Target, a CFEM domain-containing protein from Aspergillaceae: MKLSISALLLASLTALTSAASINDIPQCARPCLEDAIKSKTSCAVTDSNCVCSGDNFSKVQGAATGCVLDACGSDTALNQVLPAAQKICG

Starting antibody Fv: VH: EVQLVQSGAEVKKPGESLKISCQAFGYTSEIEIIEWIRQMPGQGLEWIGLIIIDLGVANYNENFKGQATLSADKSSSTAYLQWSSLKASDTAMYFCARRFPLTDEEERQEYWGQGTMVTVSS VL: DVVMTQTPLSLPVTPGEPASISCTSGQSLEDDDGETFLHWYLQKPGQSPKLLIYKVSNRASGVPDRFSGSGSGTDFTLKISRVEAEDVGVYFCSQGGKSPKTFGQGTKLEIK

In silico complex, binder last:
Amino acid sequence: MKLSISALLLASLTALTSAASINDIPQCARPCLEDAIKSKTSCAVTDSNCVCSGDNFSKVQGAATGCVLDACGSDTALNQVLPAAQKICG
Amino acid sequence: EVQLVQSGAEVKKPGESLKISCQAFGYTSEIEIIEWIRQMPGQGLEWIGLIIIDLGVANYNENFKGQATLSADKSSSTAYLQWSSLKASDTAMYFCARRFPLTDEEERQEYWGQGTMVTVSS
Amino acid sequence: DVVMTQTPLSLPVTPGEPASISCTSGQSLEDDDGETFLHWYLQKPGQSPKLLIYKVSNRASGVPDRFSGSGSGTDFTLKISRVEAEDVGVYFCSQGGKSPKTFGQGTKLEIK
Repeated sequence: MKLSISALLLASLTALTSAASINDIPQCARPCLEDAIKSKTSCAVTDSNCVCSGDNFSKVQGAATGCVLDACGSDTALNQVLPAAQKICG
Repeated sequence: EVQLVQSGAEVKKPGESLKISCQAFGYTSEIEIIEWIRQMPGQGLEWIGLIIIDLGVANYNENFKGQATLSADKSSSTAYLQWSSLKASDTAMYFCARRFPLTDEEERQEYWGQGTMVTVSS
Repeated sequence: DVVMTQTPLSLPVTPGEPASISCTSGQSLEDDDGETFLHWYLQKPGQSPKLLIYKVSNRASGVPDRFSGSGSGTDFTLKISRVEAEDVGVYFCSQGGKSPKTFGQGTKLEIK
């Protein structure tokens, strides 16, 4: 008599949903990114896999960059926002 | 190492336009971000804006929107500052600058052009 | 625009003596991640500005260790432990964490 002791213990290792996407982005940039995601993609603003796929990243970057530079200043935008976005989509 | 070489001094009349160039030389692979700063005689420094070459995106100091236009030719490693309808108060030394690296993983280096003196007089 | 105020505007110093320059911002320069994009530049006579200190306290490449930066929030200081003749010029603080980037009005350091 063999009982399949399957699968109930595997759910805990797939929850590496770190808040890496939006929480790693400086707050000054978040409205810019949310607006760009909403206007240029069909992605939910928290769905980094969707935002990073296909043409979506390029569309969001193109729409958000000017806003981010204005809202954050050039040092914050270039030193923190850009690296964080690249790390998320990596 | 990077050198930024700017176009030569210019003498202009009020109402004329300006286009100055900033060309990168050296063994760096590209110019990614060029900033423009001016220094009026006897005064401090004013940031005009920057251009991100790979994205074709320019960002401007709001005080100079409508007057300054930034552009670049990536194939020649050259950035341009255009200024429309010059006034006598636009008399200044105009600098371009590039910093490297963009992040803090290494020591920050900045490369400044030699400056372009622009004199606007009637 | 974030106003950057330097004191003093003129700083005569005897060679070998220390010098200190203050830079005060109209608002805190600390960002959400605790970073402060406050920089110091030296413009020697007839030259372009050169980066001296970045992010409050980091010396740029080739800058002697007699130069040091400190501060937080709105109040920042550049110190030169022993002034040398080659240190003459105009010192500027700048901030790049708020748009637009802005500079202090400059401090002219002279040998007396």

The site lay mostly on helices, centred on target residues 61 to 83 and extending to Q27. It offered the hydrophobic L69 and L78, the acidic D70 and D75, and the amides N79 and Q80. Numbering is sequential along each chain; binder residues are marked VH or VL, and unmarked residues belong to the target. All structures and binding effects here were computed, not measured.

The starting Fv served as the first running best, and VH N59->D, in CDR-H2, was expected to reduce its affinity. The asparagine had rested against L69 and hydrogen-bonded to D70. Aspartate still touched both, but replaced a hydrogen-bond donor with a negative charge beside D70, a likely source of repulsion.

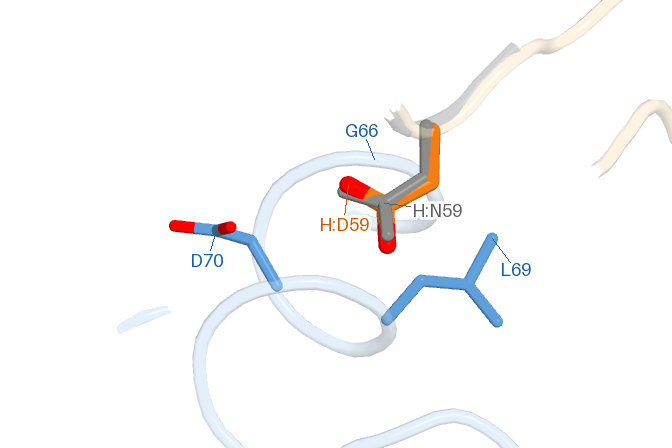
VH N59->D near L69 and D70, with the old binder overlaid on the new pose (old side chain gray, new orange, target residues blue). The close-ups each come from a single predicted structure, whose polar contacts are dashed; the text goes by what most predictions agree on, which may be fewer bonds.

With VL G96->Y, in CDR-L3, predicted affinity fell sharply. The glycine backbone had hydrogen-bonded to the backbones of S74 and D75. The mutant could not be placed reliably, but so close an approach probably left little room for a ring.

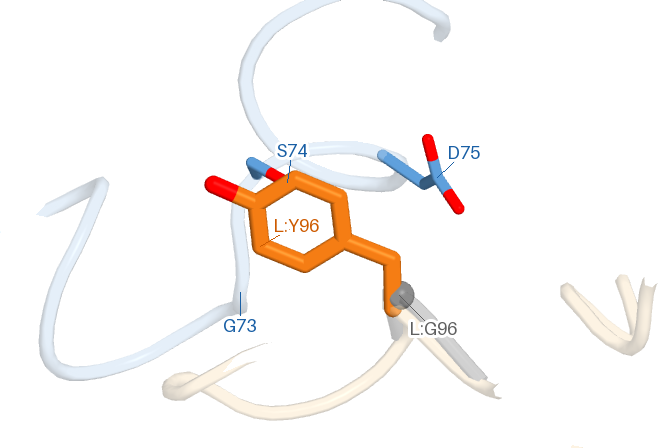
VL G96->Y overlaid on the earlier pose, near G73, S74 and D75.

A mutant combining VH L102->F, VH D104->V, VL G96->R and VL S99->Y was predicted to destabilize the complex severely. The two CDR-H3 residues had only grazed the target, whereas VL G96 had held its backbone and VL S99 had lain against D70. No dependable pose emerged, so crowding in CDR-L3 remained a conjecture.

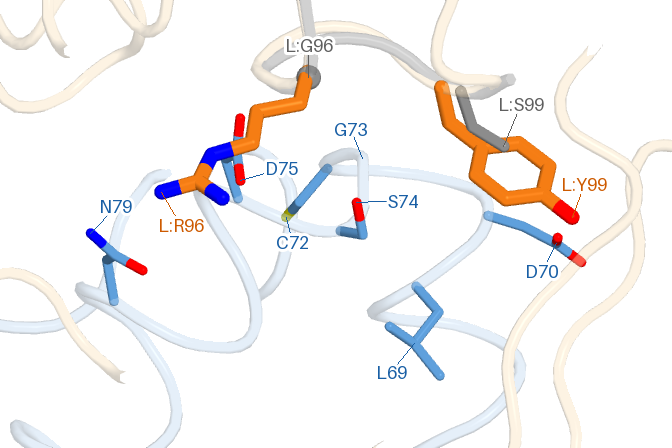
VL G96->R and VL S99->Y overlaid on the earlier pose, near D70, S74 and D75.

The modelled interface deteriorated with VH E35->Y, in CDR-H1. Tyrosine turned a faint contact with S74 into a hydrogen bond, while D75 exchanged its salt bridge to VH R108 for one to VL K101. That rearrangement may have cost more than the new bond supplied.

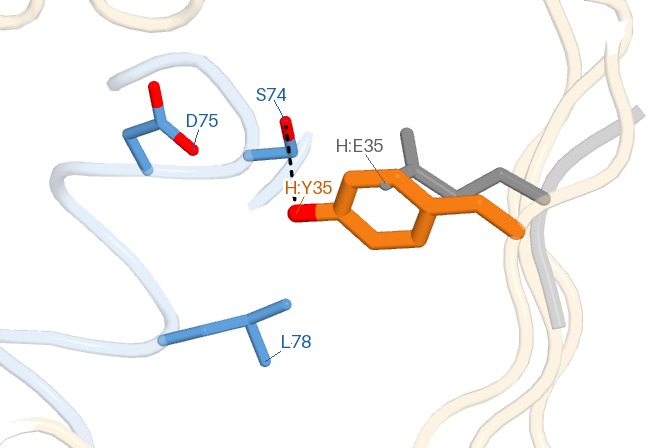
VH E35->Y with S74, D75 and L78.

VL F37->R, in CDR-L1, lowered predicted affinity. The ring had spanned D75, T76, N79 and Q80. Arginine stayed against D75 and hydrogen-bonded to T76, but left both amides, and neighbouring loop residues lost contacts with Q80 and the Q27 backbone. A flat ring apparently supported this loop better than a flexible cation.

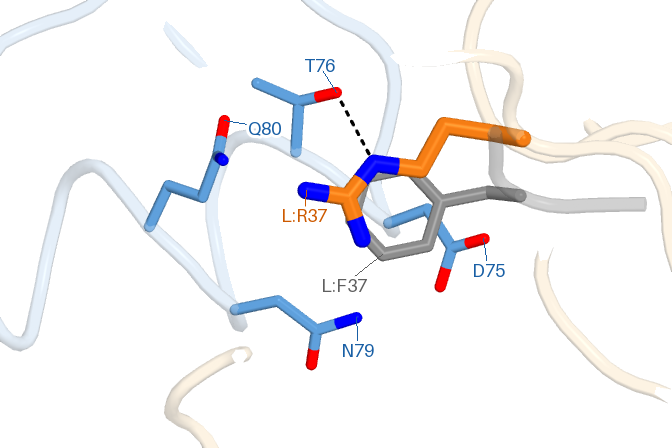
VL F37->R with D75, T76, N79 and Q80.

Together, VH N59->Y, VH R99->D, VL G96->Q and VL S99->D were expected to reduce affinity. Tyrosine preserved the bond to D70, and VL D99 found one to S74. However, glutamine lost the glycine's backbone bonds, and the salt bridge from VH R99 to D75 became a pairing of like charges. Either loss could have contributed.

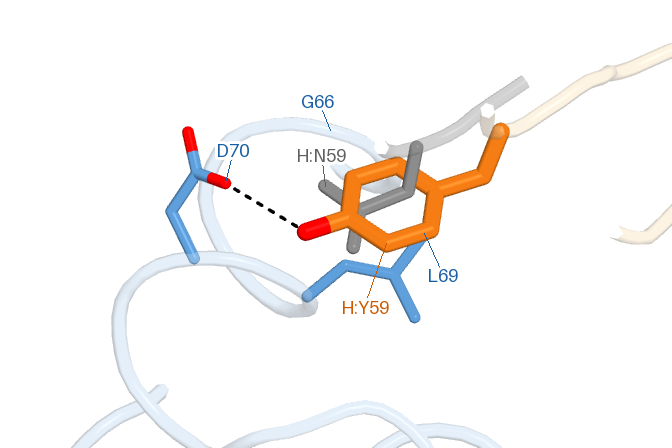
VH N59->Y with G66, L69 and D70.

Predicted affinity fell for the mutant carrying VH N59->I, VH T103->D, VL D32->T and VL G96->N. The new asparagine still bonded to S74 and D75. Isoleucine could not hydrogen-bond to D70, though, and VH D103 and VL T32 gave up contacts with P83 and Q27, respectively. No single cause could be separated.

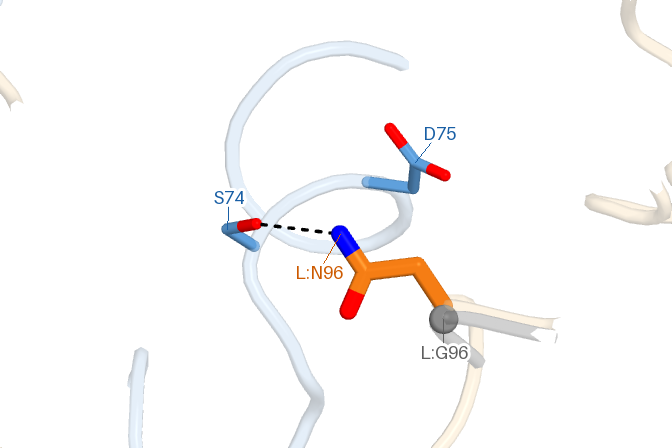
VL G96->N near S74 and D75, with the old binder overlaid on the new pose.

Under VH I52->V, VH L55->F, VH N59->L and VL G97->I, the modelled interface deteriorated. Valine settled against T65, phenylalanine against Q61 and G62, and leucine against L69 and D70. This packing seemingly did not repay the lost hydrogen bonds to D70 and to the backbones of Q27 and S74.

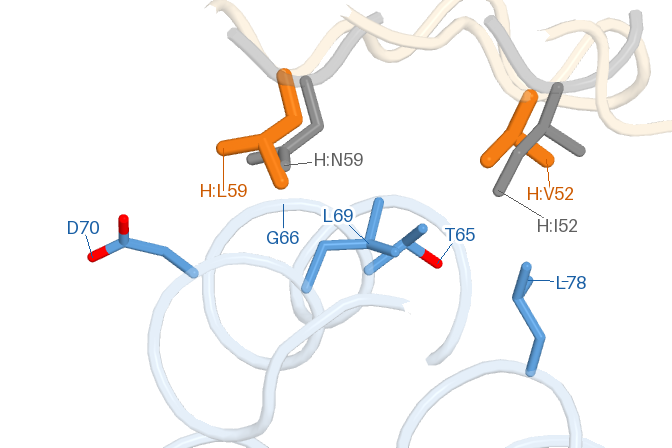
VH N59->L and VH I52->V with T65, L69 and D70.

VL D33->K, in CDR-L1, was expected to enhance affinity, and this mutant became the running best. Aspartate had only brushed P26 and Q80. The longer lysine lay along D24 and P26 and hydrogen-bonded to the N23 backbone. Its reach, and a positive charge near the acidic D24, probably outweighed its proximity to the like-charged R30.

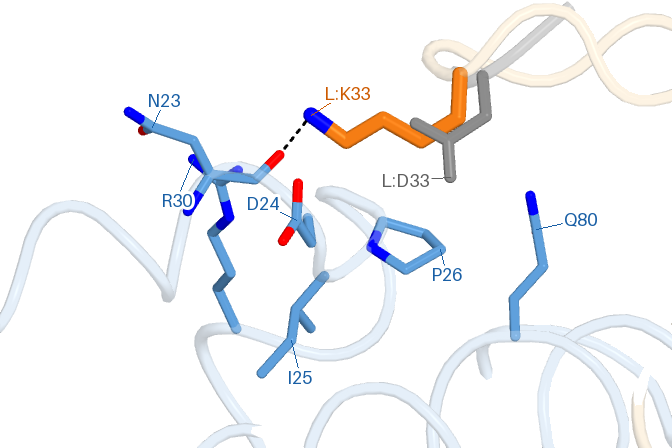
VL D33->K with N23, D24, P26 and R30.

On that background, VH N59->M was predicted to destabilize the complex. Methionine kept the contact with L69 but lost the bond to D70. Since it introduced no charge, the result suggested that the hydrogen bond itself mattered.

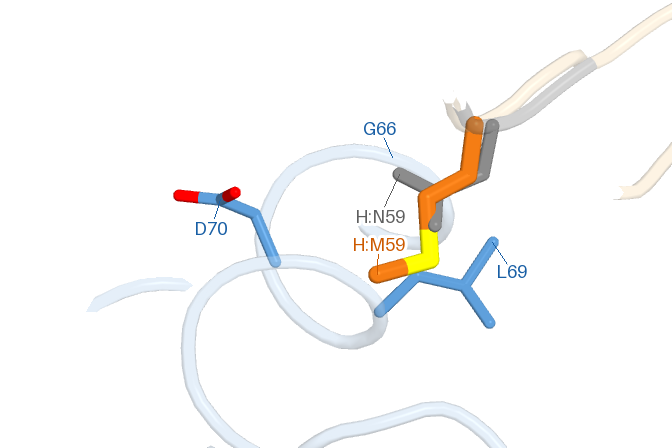
VH N59->M with G66, L69 and D70.

With VH E107->D, VL D31->N, VL F37->Y and VL K98->Y, predicted affinity rose, and all four entered the running best. VL Y37 retained the ring's broad packing and added a hydrogen bond to Q80, to which VL N31 also remained bonded. Elsewhere, VH L102 closed onto N79. VH D107 made no lasting contact, and VL Y98 only skimmed C72 and G73. The hydroxyl of VL Y37 was a plausible contributor, but was never tested alone.

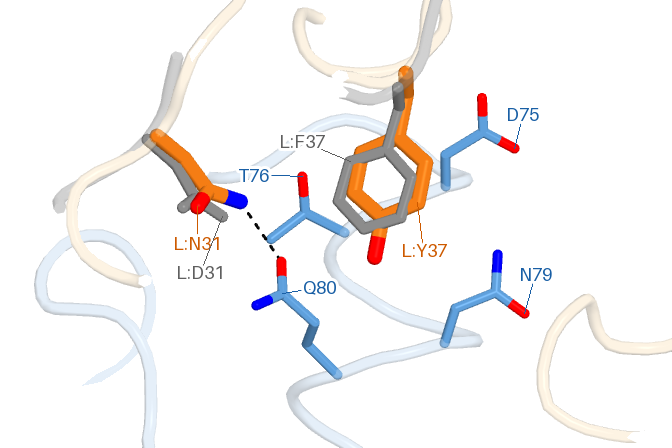
VL F37->Y and VL D31->N with D75, T76, N79 and Q80.

The combination of VH L55->Y, VH P101->Q, VL H39->M and VL G96->Q was expected to reduce affinity greatly. Tyrosine gained a hydrogen bond to Q61, but methionine lost the histidine's bond to D75, and VL Q96 kept backbone pairing with D75 but not S74. CDR-L1 also lost bonds to Q27 and Q80, although VL E35 formed a new one to Q80. Disturbance around D75 may have spread to that loop.

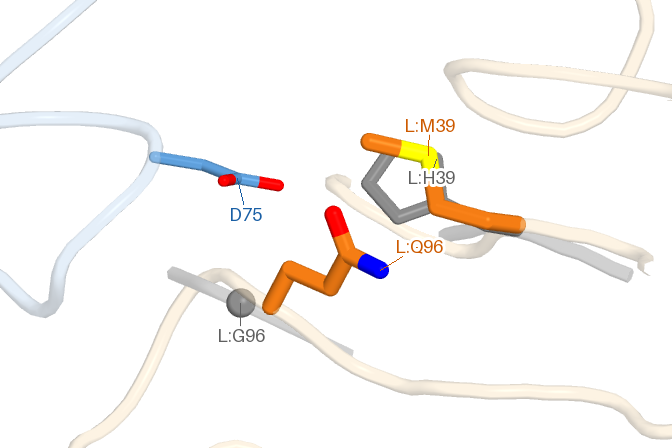
VL G96->Q and VL H39->M with D75.

VH L102->I, in CDR-H3, left predicted affinity essentially unchanged and was not retained. Both isomers lay against N79 and bonded to it through their backbone, an interaction that need not depend on side-chain branching.

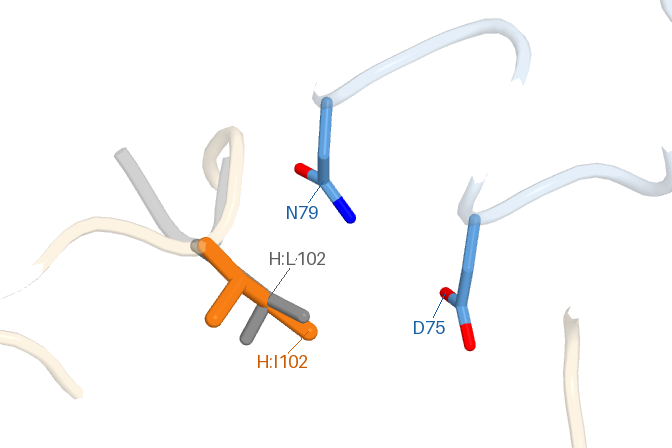
VH L102->I with D75 and N79.

The mutations VH E30->D, VH P101->L, VL K33->W and VL Y37->Q were jointly predicted to destabilize the complex. The VH positions had little or no contact before or after. Tryptophan kept P26 but lost N23 and D24, while glutamine hydrogen-bonded to N79 and Q80 without the ring's packing against them. The VL changes were therefore the likelier causes.

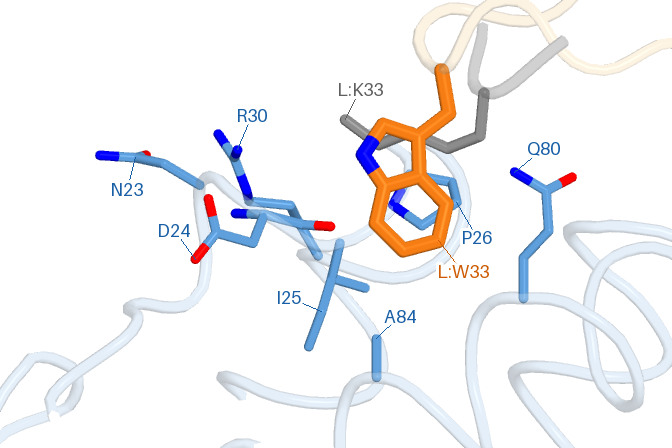
VL K33->W with N23, D24, P26 and R30.

With VH I33->L, VL D32->A, VL G97->L and VL Y98->H, the modelled interface deteriorated markedly. VH L33 still met L78, VL L97 remained marginal, and histidine lost a faint contact with C72 and G73. The clearest loss was at VL A32, which neither touched Q27 nor bonded to its backbone. The contacts did not fully explain so large a decline.

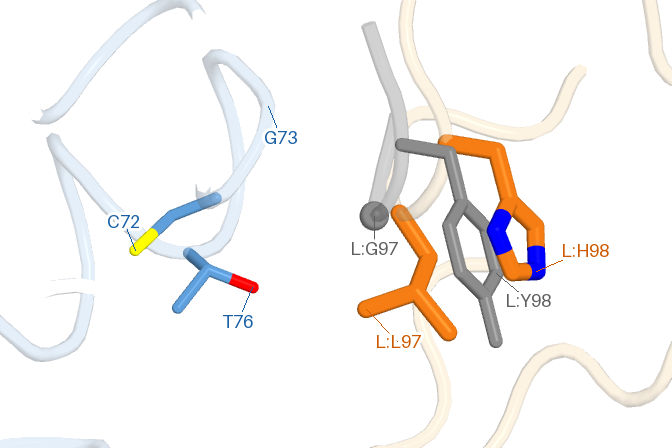
VL G97->L and VL Y98->H with C72, G73 and T76.

The best design overall thus carried VH E107->D, VL D31->N, VL D33->K, VL F37->Y and VL K98->Y. Its predicted affinity was far above that of the starting Fv, and its interface was modelled with moderate confidence.

Final Fv: VH: EVQLVQSGAEVKKPGESLKISCQAFGYTSEIEIIEWIRQMPGQGLEWIGLIIIDLGVANYNENFKGQATLSADKSSSTAYLQWSSLKASDTAMYFCARRFPLTDEEDRQEYWGQGTMVTVSS VL: DVVMTQTPLSLPVTPGEPASISCTSGQSLENDKGETYLHWYLQKPGQSPKLLIYKVSNRASGVPDRFSGSGSGTDFTLKISRVEAEDVGVYFCSQGGYSPKTFGQGTKLEIK

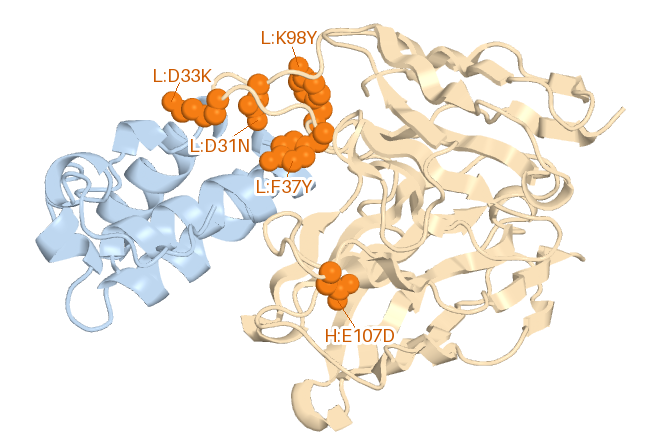
The final complex, with the target pale blue, the binder pale orange and side chains that differ from the start as orange spheres.

The predictions favored a close polar fit around D75: glycine at VL 96 for backbone pairing, histidine at VL 39 for a hydrogen bond and arginine at VH 99 for a salt bridge. In CDR-L1 they favored an aromatic ring at VL 37, hydrogen-bond partners for Q80 such as VL Y37 and VL N31, aspartate at VL 32 against Q27, and a long cation at VL 33 reaching N23 and D24. VH N59 supplied a neutral donor to D70, while the aliphatic VH I31, VH I33, VH L50 and VH V57 covered L82, L78, L69 and T65, respectively. The predictions disfavored bulk at VL 96, acidic side chains facing D70 or D75, loss of the VL 37 ring, and hydrophobic packing gained at the expense of established hydrogen bonds, although several of these preferences rested on mutations made only in combination.